Engineer: Which surface of the target does this nanobody cover? The target is a polyketide cyclase from Bacillota, perhaps only one domain of it.

Analyst: Mostly the helix near the end of the chain and the short tail after it. The helix offers acidic side chains beside greasy and aromatic ones, and the tail adds polar groups and a lysine. Next to them lie the chain's first residue and parts of two strands, one carrying a glutamate. Everything here is computed, structures and outcomes alike: no binding has been measured, and each effect is a model's prediction.

Engineer: Here are the sequences, with residues numbered straight along each chain rather than by an antibody scheme.

Target: MNYWQISDGNGETNLRDVFIDLNVALMGPGELGDYFDHKNEYENMGHGNKIGTFAEKVQIGDIFVLKHMKSKMKTWQILAVGEVVGEYQYEPIFGNVGAYGWDVQHCRRVNWKVPDEEIIVTGGAKPKIQILKDSNAMKGKAMELWDKLLFNYKK

Starting nanobody, the first parent sequence: QVQLQESGGGLVQAGGSLRLSCAASGRTFNIYMMGWFRQAPGTEREFVAAIRWSDEITYYADSVKGRFTISIDKAKNTVYLQMNSLKPEDTAVYYCAAYQYRPGGPSKNYWGQGTQVTVSS

In silico complex, binder last:
Amino acid sequence: MNYWQISDGNGETNLRDVFIDLNVALMGPGELGDYFDHKNEYENMGHGNKIGTFAEKVQIGDIFVLKHMKSKMKTWQILAVGEVVGEYQYEPIFGNVGAYGWDVQHCRRVNWKVPDEEIIVTGGAKPKIQILKDSNAMKGKAMELWDKLLFNYKK
Amino acid sequence: QVQLQESGGGLVQAGGSLRLSCAASGRTFNIYMMGWFRQAPGTEREFVAAIRWSDEITYYADSVKGRFTISIDKAKNTVYLQMNSLKPEDTAVYYCAAYQYRPGGPSKNYWGQGTQVTVSS
């Protein structure tokens, strides 16, 4: 079970409510199409294969940590933690919403849990998606939050 | 499947102590976390304590902090709840719970059948 940070938007479009309300995680750019149909093109896009990480490296049962930058790369909010419950899917609808299109058609189904209180972490990383190492303070807080939400809200 | 069997419940006077045990059997690999919940008649089931299996990090409800201690014996696949300074409000059926991480599928939780704890004043 790995923990992955994931951003709540692209600086212009805040998608946190969409992620939480629809139980999805979304990532762009998606204009090239399904990742597995365009793997080589996505892998040649700039530094870091973030789409490949989202589509291939994230496993069902891994935990997403939905993050938001609170102040100038110094503090981060954990908006939610969620278990990845679905395989990678390309969902064209998420390119055709909003006034200018969101361009976030890469999709994973996620069972999100929202904390009752604001969770703030000092120190953080910019990448839209990244595996959290044990040394990362966000991982420690996310694990604590996941454990508490897992037991406190039953079933 | 994982089966959970609680034991150690009973009747005790206020200020007394009890130790609950919960043994896990069956397909017990990849147990992520074990814990205790309780339910009094006419109330919702409430969280009591939990322990993460890998590193034994513990969590407690505020109502039991300083009085209850959760621990495990990994060799016996058993979780314990040491309950000290018991109060009448601790009277409930205590349920053992386990969460199993399941690669390639959703995680699954299991419940025991419960053990009665009664604290008389």

Analyst: In the starting model, the binder's Tyr32, Arg52 and Tyr59 gather around the target's Asp147. Its Met33, Ala50, Ala97 and Tyr99 pack against the target's Phe151, as do framework residues Phe37 and Phe47. In CDR3, Tyr101 reaches the target's Met1 and Gly61, while Ser107 hydrogen-bonds to its Glu83.

Engineer: Start in CDR1. Tyr32 packs on the target's Met1, Asp147 and Leu150, and hydrogen-bonds to Asp147. Categorise leucine in place of Tyr32: affinity-enhancing, affinity-reducing, or affinity-neutral?

Analyst: Affinity-reducing, by prediction. The mutant ranks worse, so the parent sequence stands. The model finds no reliable placement for it. Leucine is greasy but has neither ring nor hydroxyl, so it probably cannot replace the polar link to Asp147.

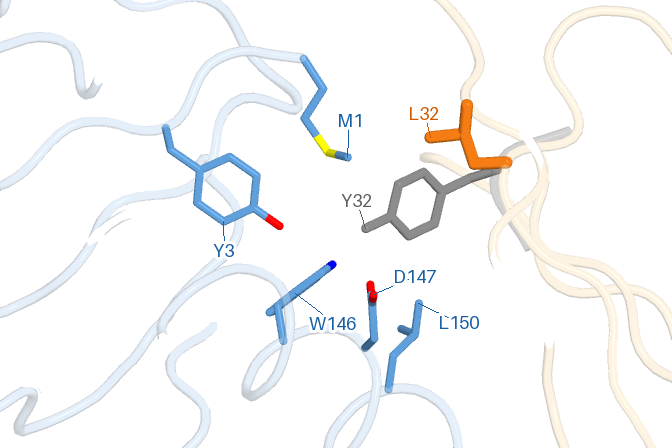
Leucine in place of the binder's Tyr32, near the target's Met1, Tyr3, Trp146, Asp147 and Leu150; the old side chain is gray, the new one orange and the target blue. Here and below, any dashes link polar atoms that lie close in one sampled model; the description keeps to bonds found in a majority of the models.

Engineer: Now CDR3, where Tyr99 packs on the target's Leu150 and Phe151. If we swap in alanine in place of Tyr99, does the binder hold onto the target any differently?

Analyst: Yes, it is predicted to hold on far better, and this mutant becomes the parent sequence. Ala99 keeps only the packing on Phe151, but the whole pose shifts. The binder's Tyr101 leaves Met1 and Gly61, and now hydrogen-bonds to Glu83 and packs on Glu83 and Trp146. Tyr59 gives up its packing on Lys148. The smaller side chain probably lets the binder settle differently, with Tyr101 better used.

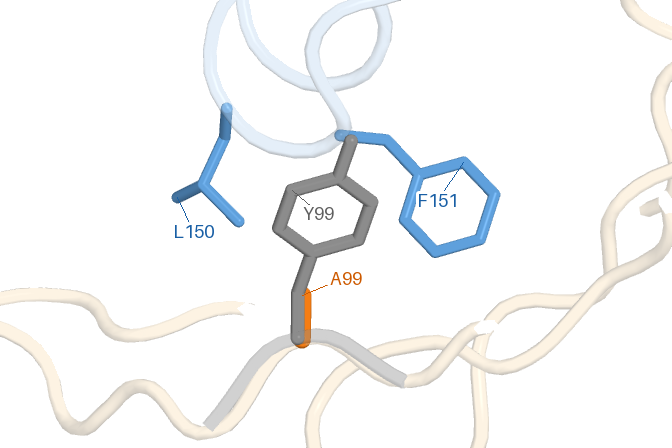
Alanine in place of the binder's Tyr99, near the target's Leu150 and Phe151.

Engineer: On that new parent, take Asn109, late in CDR3. Its side chain hydrogen-bonds to the backbone of the target's Leu150. Does glutamate in place of Asn109 undermine what the parent already does well?

Analyst: Yes, the prediction is that it undermines it badly. The mutant ranks far worse and is dropped, with no dependable pose. Glutamate is longer and negatively charged, so it may not fit where the neutral amide sat.

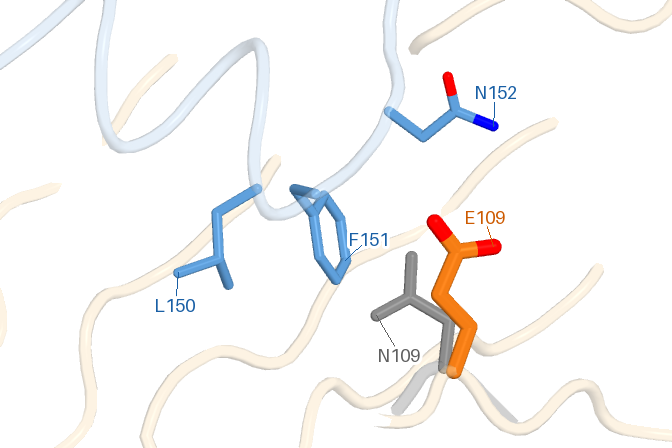
Glutamate in place of the binder's Asn109, near the target's Leu150, Phe151 and Asn152.

Engineer: Same parent, two mutations together: glutamate in place of Tyr32, which still bonds to Asp147 and packs on it and Leu150, and aspartate in place of Asn109, which holds the Leu150 backbone. Affinity-enhancing, reducing or neutral?

Analyst: Affinity-reducing, and predicted to be far worse, so the parent stays. Neither new side chain is placed with any confidence. A negative charge at position 32 would face the target's Asp147, also negative, which plausibly hurts. The pair cannot show how much each mutation contributes.

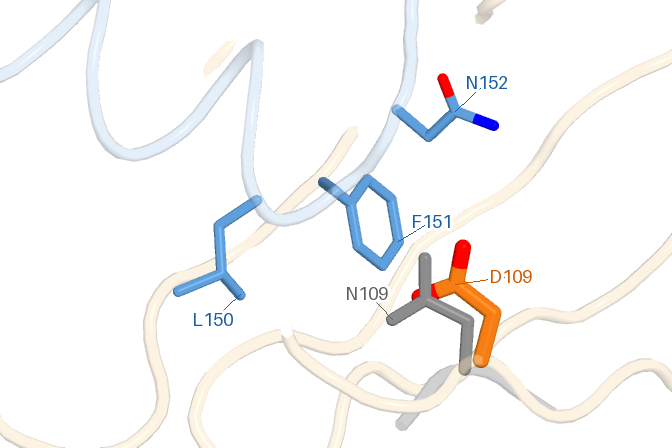
Aspartate in place of the binder's Asn109, near the target's Leu150, Phe151 and Asn152.

Engineer: Move to CDR2. Tyr59 packs on the target's Glu144 and Asp147 and hydrogen-bonds to Asp147. With threonine in place of Tyr59, does the binder hold on any differently?

Analyst: Yes, it is predicted to lose hold, ranking far worse, and the parent is kept. The model cannot settle on a pose. Threonine keeps a hydroxyl but is much smaller and has no ring, so the packing is the likely loss.

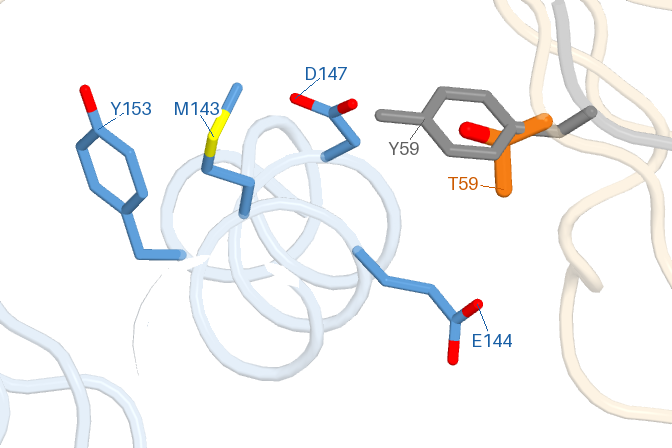
Threonine in place of the binder's Tyr59, near the target's Met143, Glu144, Asp147 and Tyr153.

Engineer: What about arginine in place of Tyr59, combined with isoleucine in place of Met33? Met33 sits in CDR1 and packs on Asp147 and Phe151. Does the pair undermine the parent?

Analyst: Yes, severely, according to the prediction; the parent is unchanged. No trustworthy pose emerges for either residue. Arginine's positive charge might seem welcome beside Glu144 and Asp147, yet charge without the aromatic ring does not appear to be enough. With two mutations at once, that stays tentative.

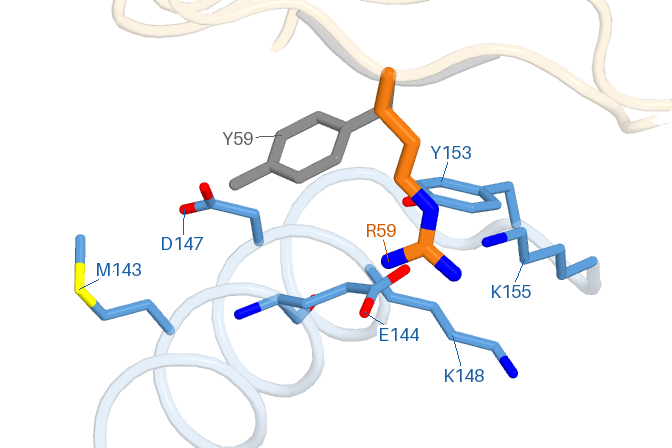
Arginine in place of the binder's Tyr59, near the target's Met143, Glu144, Asp147, Lys148, Tyr153 and Lys155.

Engineer: Arg52, also in CDR2, forms a salt bridge with the target's Asp147. How would you categorise glycine in place of Arg52?

Analyst: Affinity-reducing, with a far worse predicted rank, so the parent carries on. The binding pose is no longer resolved. Glycine has no side chain, so the positive charge that answers Asp147 is simply gone, which is the likely reason.

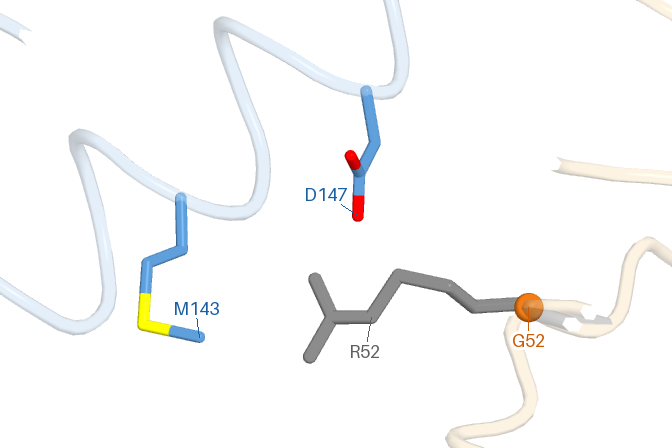
Glycine in place of the binder's Arg52, near the target's Met143 and Asp147.

Engineer: Back to CDR3 and Tyr101, which now hydrogen-bonds to Glu83 and packs on Glu83, Trp146 and Leu150. Does valine in place of Tyr101 change the hold?

Analyst: Yes, the model expects a much weaker hold, and the parent stays. Here there is a pose to inspect: Val101 makes only slight contact with Met1. Elsewhere, Tyr32 gains packing on Met1, Ala99 gains packing on Leu150, and the backbone of Ser107 bonds to Glu83 in place of that of Gly104. Ala50 loses Phe151, and Pro103 loses Gly61. Those gains seem not to repay the lost ring and hydroxyl.

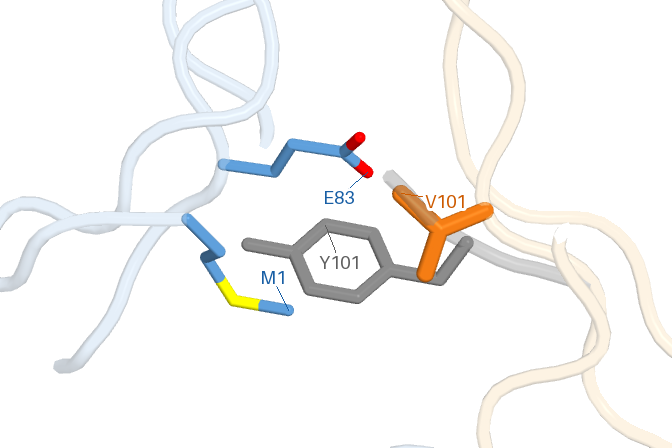
Valine in place of the binder's Tyr101, near the target's Met1 and Glu83.

Engineer: Try two earlier mutations as a pair: isoleucine in place of Met33, which packs on Asp147 and Phe151, and glutamate in place of Asn109, which bonds to the Leu150 backbone. Does this undermine the parent?

Analyst: Yes, the pair is predicted to rank far worse, and it is not carried forward. Neither residue gets a convincing position. Glutamate at 109 also fails alone on this parent, and isoleucine at 33 does not rescue it.

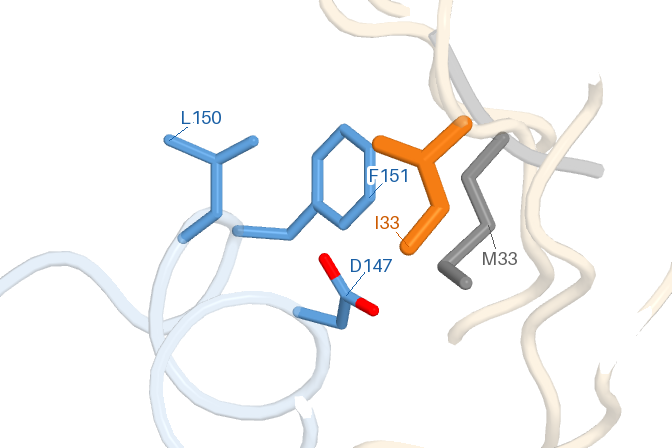
Isoleucine in place of the binder's Met33, near the target's Asp147, Leu150 and Phe151.

Engineer: Return to Tyr101 with its Glu83 bond and its packing on Glu83, Trp146 and Leu150. Is glutamine in place of Tyr101 enhancing, reducing or neutral?

Analyst: Affinity-reducing, again far worse by prediction; the parent holds its place. No clear pose survives. Glutamine can still hydrogen-bond, but it lacks the aromatic face, so polarity alone probably does not suffice here.

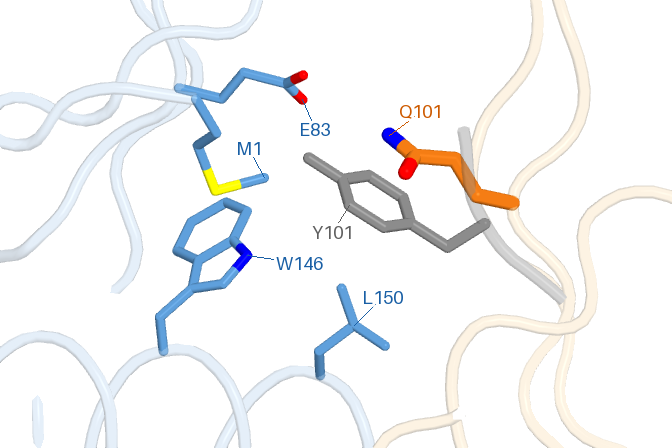
Glutamine in place of the binder's Tyr101, near the target's Met1, Glu83, Trp146 and Leu150.

Engineer: Phenylalanine in place of Tyr59 is a subtler mutation. It keeps the ring that packs on Glu144 and Asp147, and removes only the hydroxyl that can bond to Asp147. Any change in hold?

Analyst: Yes, the binder is expected to lose hold by a wide margin, so the parent remains. The model gives no firm pose. Since the ring is retained, the missing hydroxyl is the likely culprit. Set beside threonine, this suggests that Tyr59 needs both ring and hydroxyl.

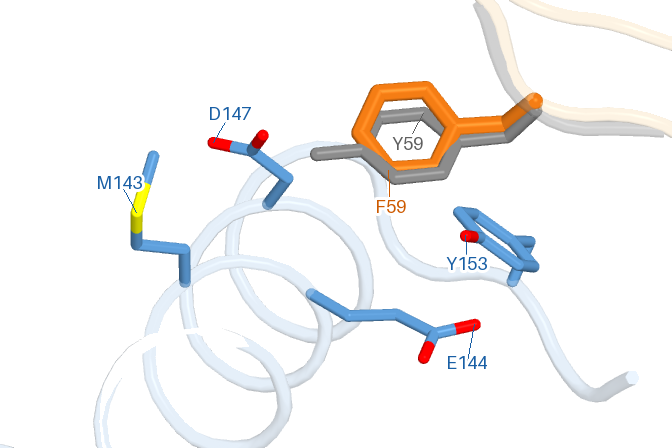
Phenylalanine in place of the binder's Tyr59, near the target's Met143, Glu144, Asp147 and Tyr153.

Engineer: Pro103, in CDR3, packs on the target's Met1 and Gly61. Does phenylalanine in place of Pro103 build on the parent or undermine it?

Analyst: It undermines it; the predicted rank is far worse, and the parent is retained. The pose becomes uncertain. Phenylalanine is bulkier than proline and more flexible, so it may not fit this spot.

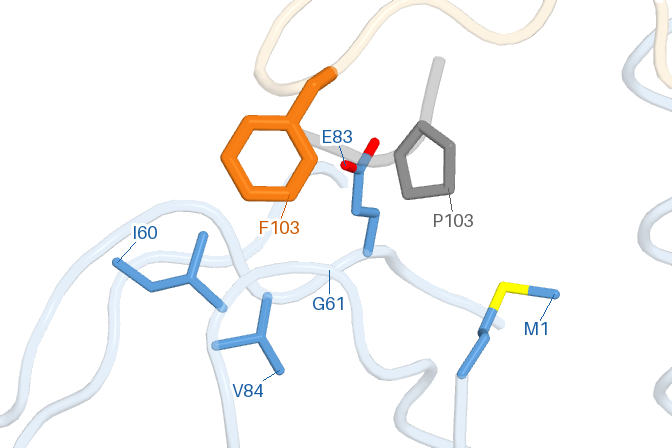
Phenylalanine in place of the binder's Pro103, near the target's Met1, Ile60, Gly61, Glu83 and Val84.

Engineer: Gly35, in CDR1, only grazes the target's Phe151. Categorise alanine in place of Gly35.

Analyst: Affinity-reducing, and by a large predicted margin despite adding a single methyl group. The parent stays, and the mutant has no well-defined pose. Such slight contact does not explain the drop. Perhaps there is no room for even a small side chain.

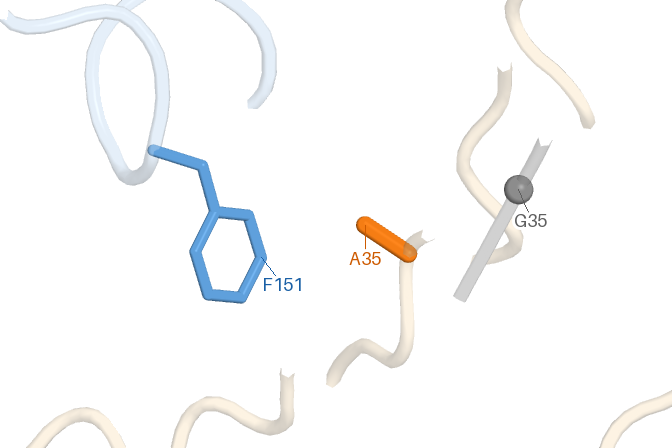
Alanine in place of the binder's Gly35, near the target's Phe151.

Engineer: Its neighbour Met34 also makes only marginal contact with Phe151. With phenylalanine in place of Met34, does the binder hold on differently?

Analyst: Yes, it is predicted to hold on far less well, and the parent is kept. Once more the model cannot commit to a pose, and the old contact is too small to explain why. The bulkier ring may disturb the binder itself.

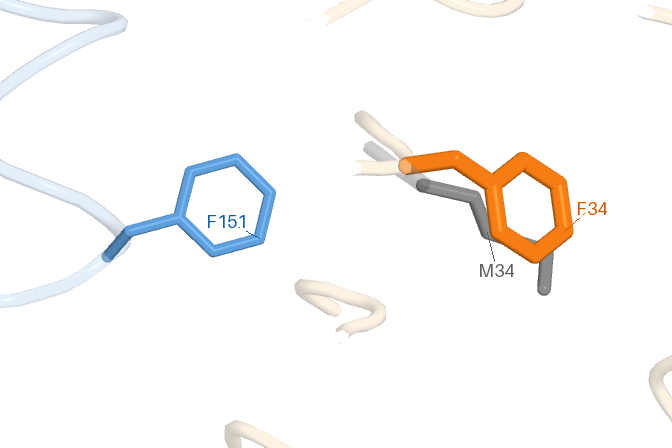
Phenylalanine in place of the binder's Met34, near the target's Phe151.

Engineer: Another pair: isoleucine in place of Met33, which packs on Asp147 and Phe151, and glutamate in place of Gly105, a CDR3 residue just brushing Glu83. Does this undermine the parent?

Analyst: No, it builds on it. The pair is predicted to be better and becomes the new parent sequence. Ile33 keeps the packing on Asp147 and Phe151, and Glu105 still only brushes Glu83. The gains lie elsewhere: the binder's Glu44 forms a salt bridge with Lys154, Phe47 packs on Lys148, and Arg52 adds packing on Asp147. Why these two mutations bring that about is not evident from the contacts, and neither can claim the credit alone.

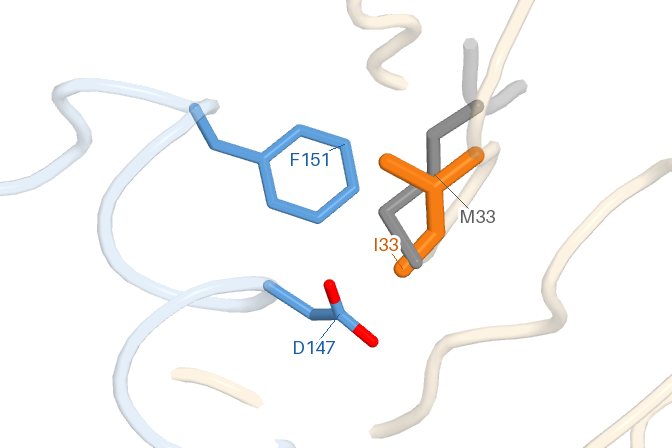
Isoleucine in place of the binder's Met33, near the target's Asp147 and Phe151.

Engineer: On this newer parent, Asn109 packs on Phe151, and Tyr59 keeps its contacts with Glu144 and Asp147. Categorise the pair of glycine in place of Tyr59 and phenylalanine in place of Asn109.

Analyst: Affinity-reducing, predicted far worse, so the newer parent stands. Neither residue is placed reliably. Glycine removes both the ring and the hydroxyl of Tyr59, a likely cause, but the effect of Phe109 cannot be separated from it.

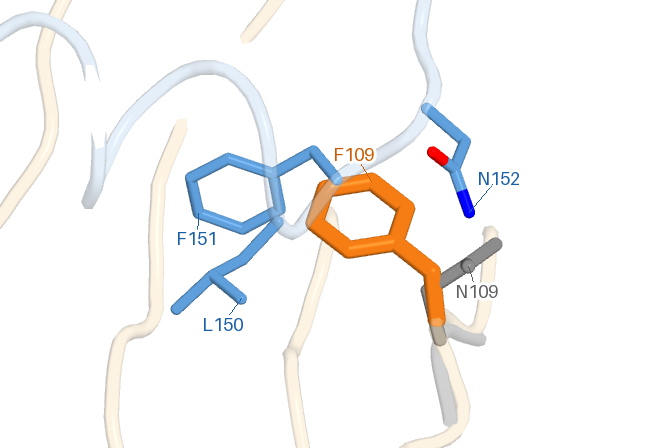
Phenylalanine in place of the binder's Asn109, near the target's Leu150, Phe151 and Asn152.

Engineer: And glutamate in place of Asn109 on this same parent, where the asparagine packs on Phe151? Does the hold change?

Analyst: Yes, the binder is predicted to hold on better, and this mutant is carried forward. Glu109 keeps the packing on Phe151, and adds packing and a hydrogen bond to Asn152. The same mutation fails on the earlier parent, so its value seems to depend on the surrounding sequence. Glutamate's greater length may help it reach Asn152 here.

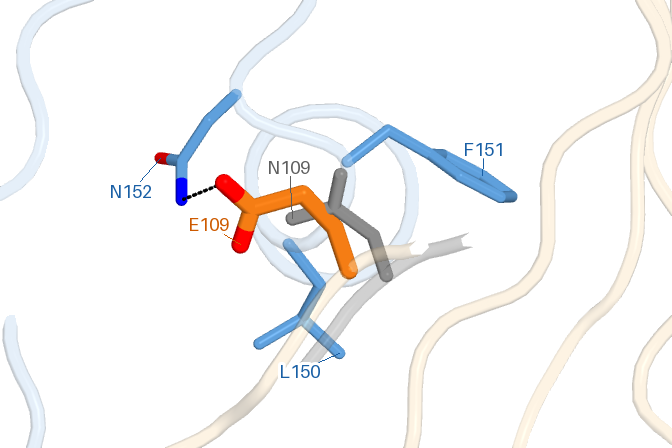
Glutamate in place of the binder's Asn109, near the target's Leu150, Phe151 and Asn152.

Engineer: So which sequence is the overall best?

Analyst: This last one, carrying Ile33, Ala99, Glu105 and Glu109. It is predicted to be far better than the starting nanobody, with a confidently modelled interface.

Best design: QVQLQESGGGLVQAGGSLRLSCAASGRTFNIYIMGWFRQAPGTEREFVAAIRWSDEITYYADSVKGRFTISIDKAKNTVYLQMNSLKPEDTAVYYCAAAQYRPGEPSKEYWGQGTQVTVSS

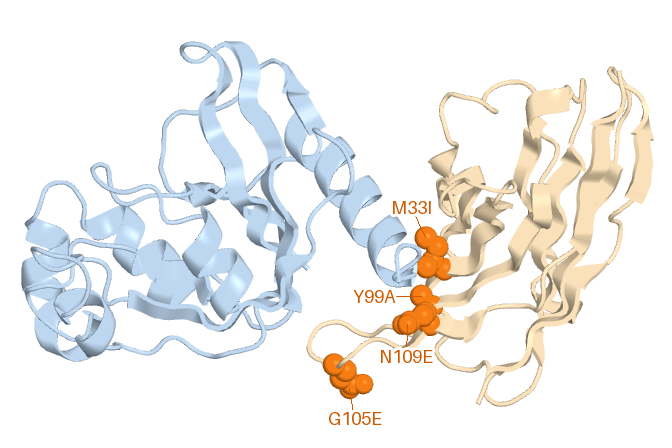
The whole final complex, with the target pale blue, the binder pale orange and the side chains that differ from the start shown as orange spheres.

Engineer: What does this target want from a binder?

Analyst: The predictions favor a cluster around the target's Asp147: a positive charge at position 52, and tyrosines at 32 and 59. At 59, both ring and hydroxyl appear to matter. Around Phe151, they favor compact, greasy packing, with alanine at 99 clearly preferred to tyrosine. Isoleucine is tolerated at 33, though its own benefit is unproven because it succeeds only alongside Glu105.

Position 101 wants tyrosine, which serves Glu83 and Trp146 together; neither valine nor glutamine replaces it. Pro103 is best left alone, as are Met34 and Gly35, where added bulk is predicted to be costly even though they hardly touch the target.

Toward the tail, a negative charge at 44 can pair with Lys154, and glutamate at 109 can reach Asn152, but only in the later sequence background. What to avoid is removing the charge at 52, trimming the key tyrosines, or placing a negative charge opposite Asp147, though that last caution rests on a double mutant. And a mutation that fails in one parent may merit a second look in another.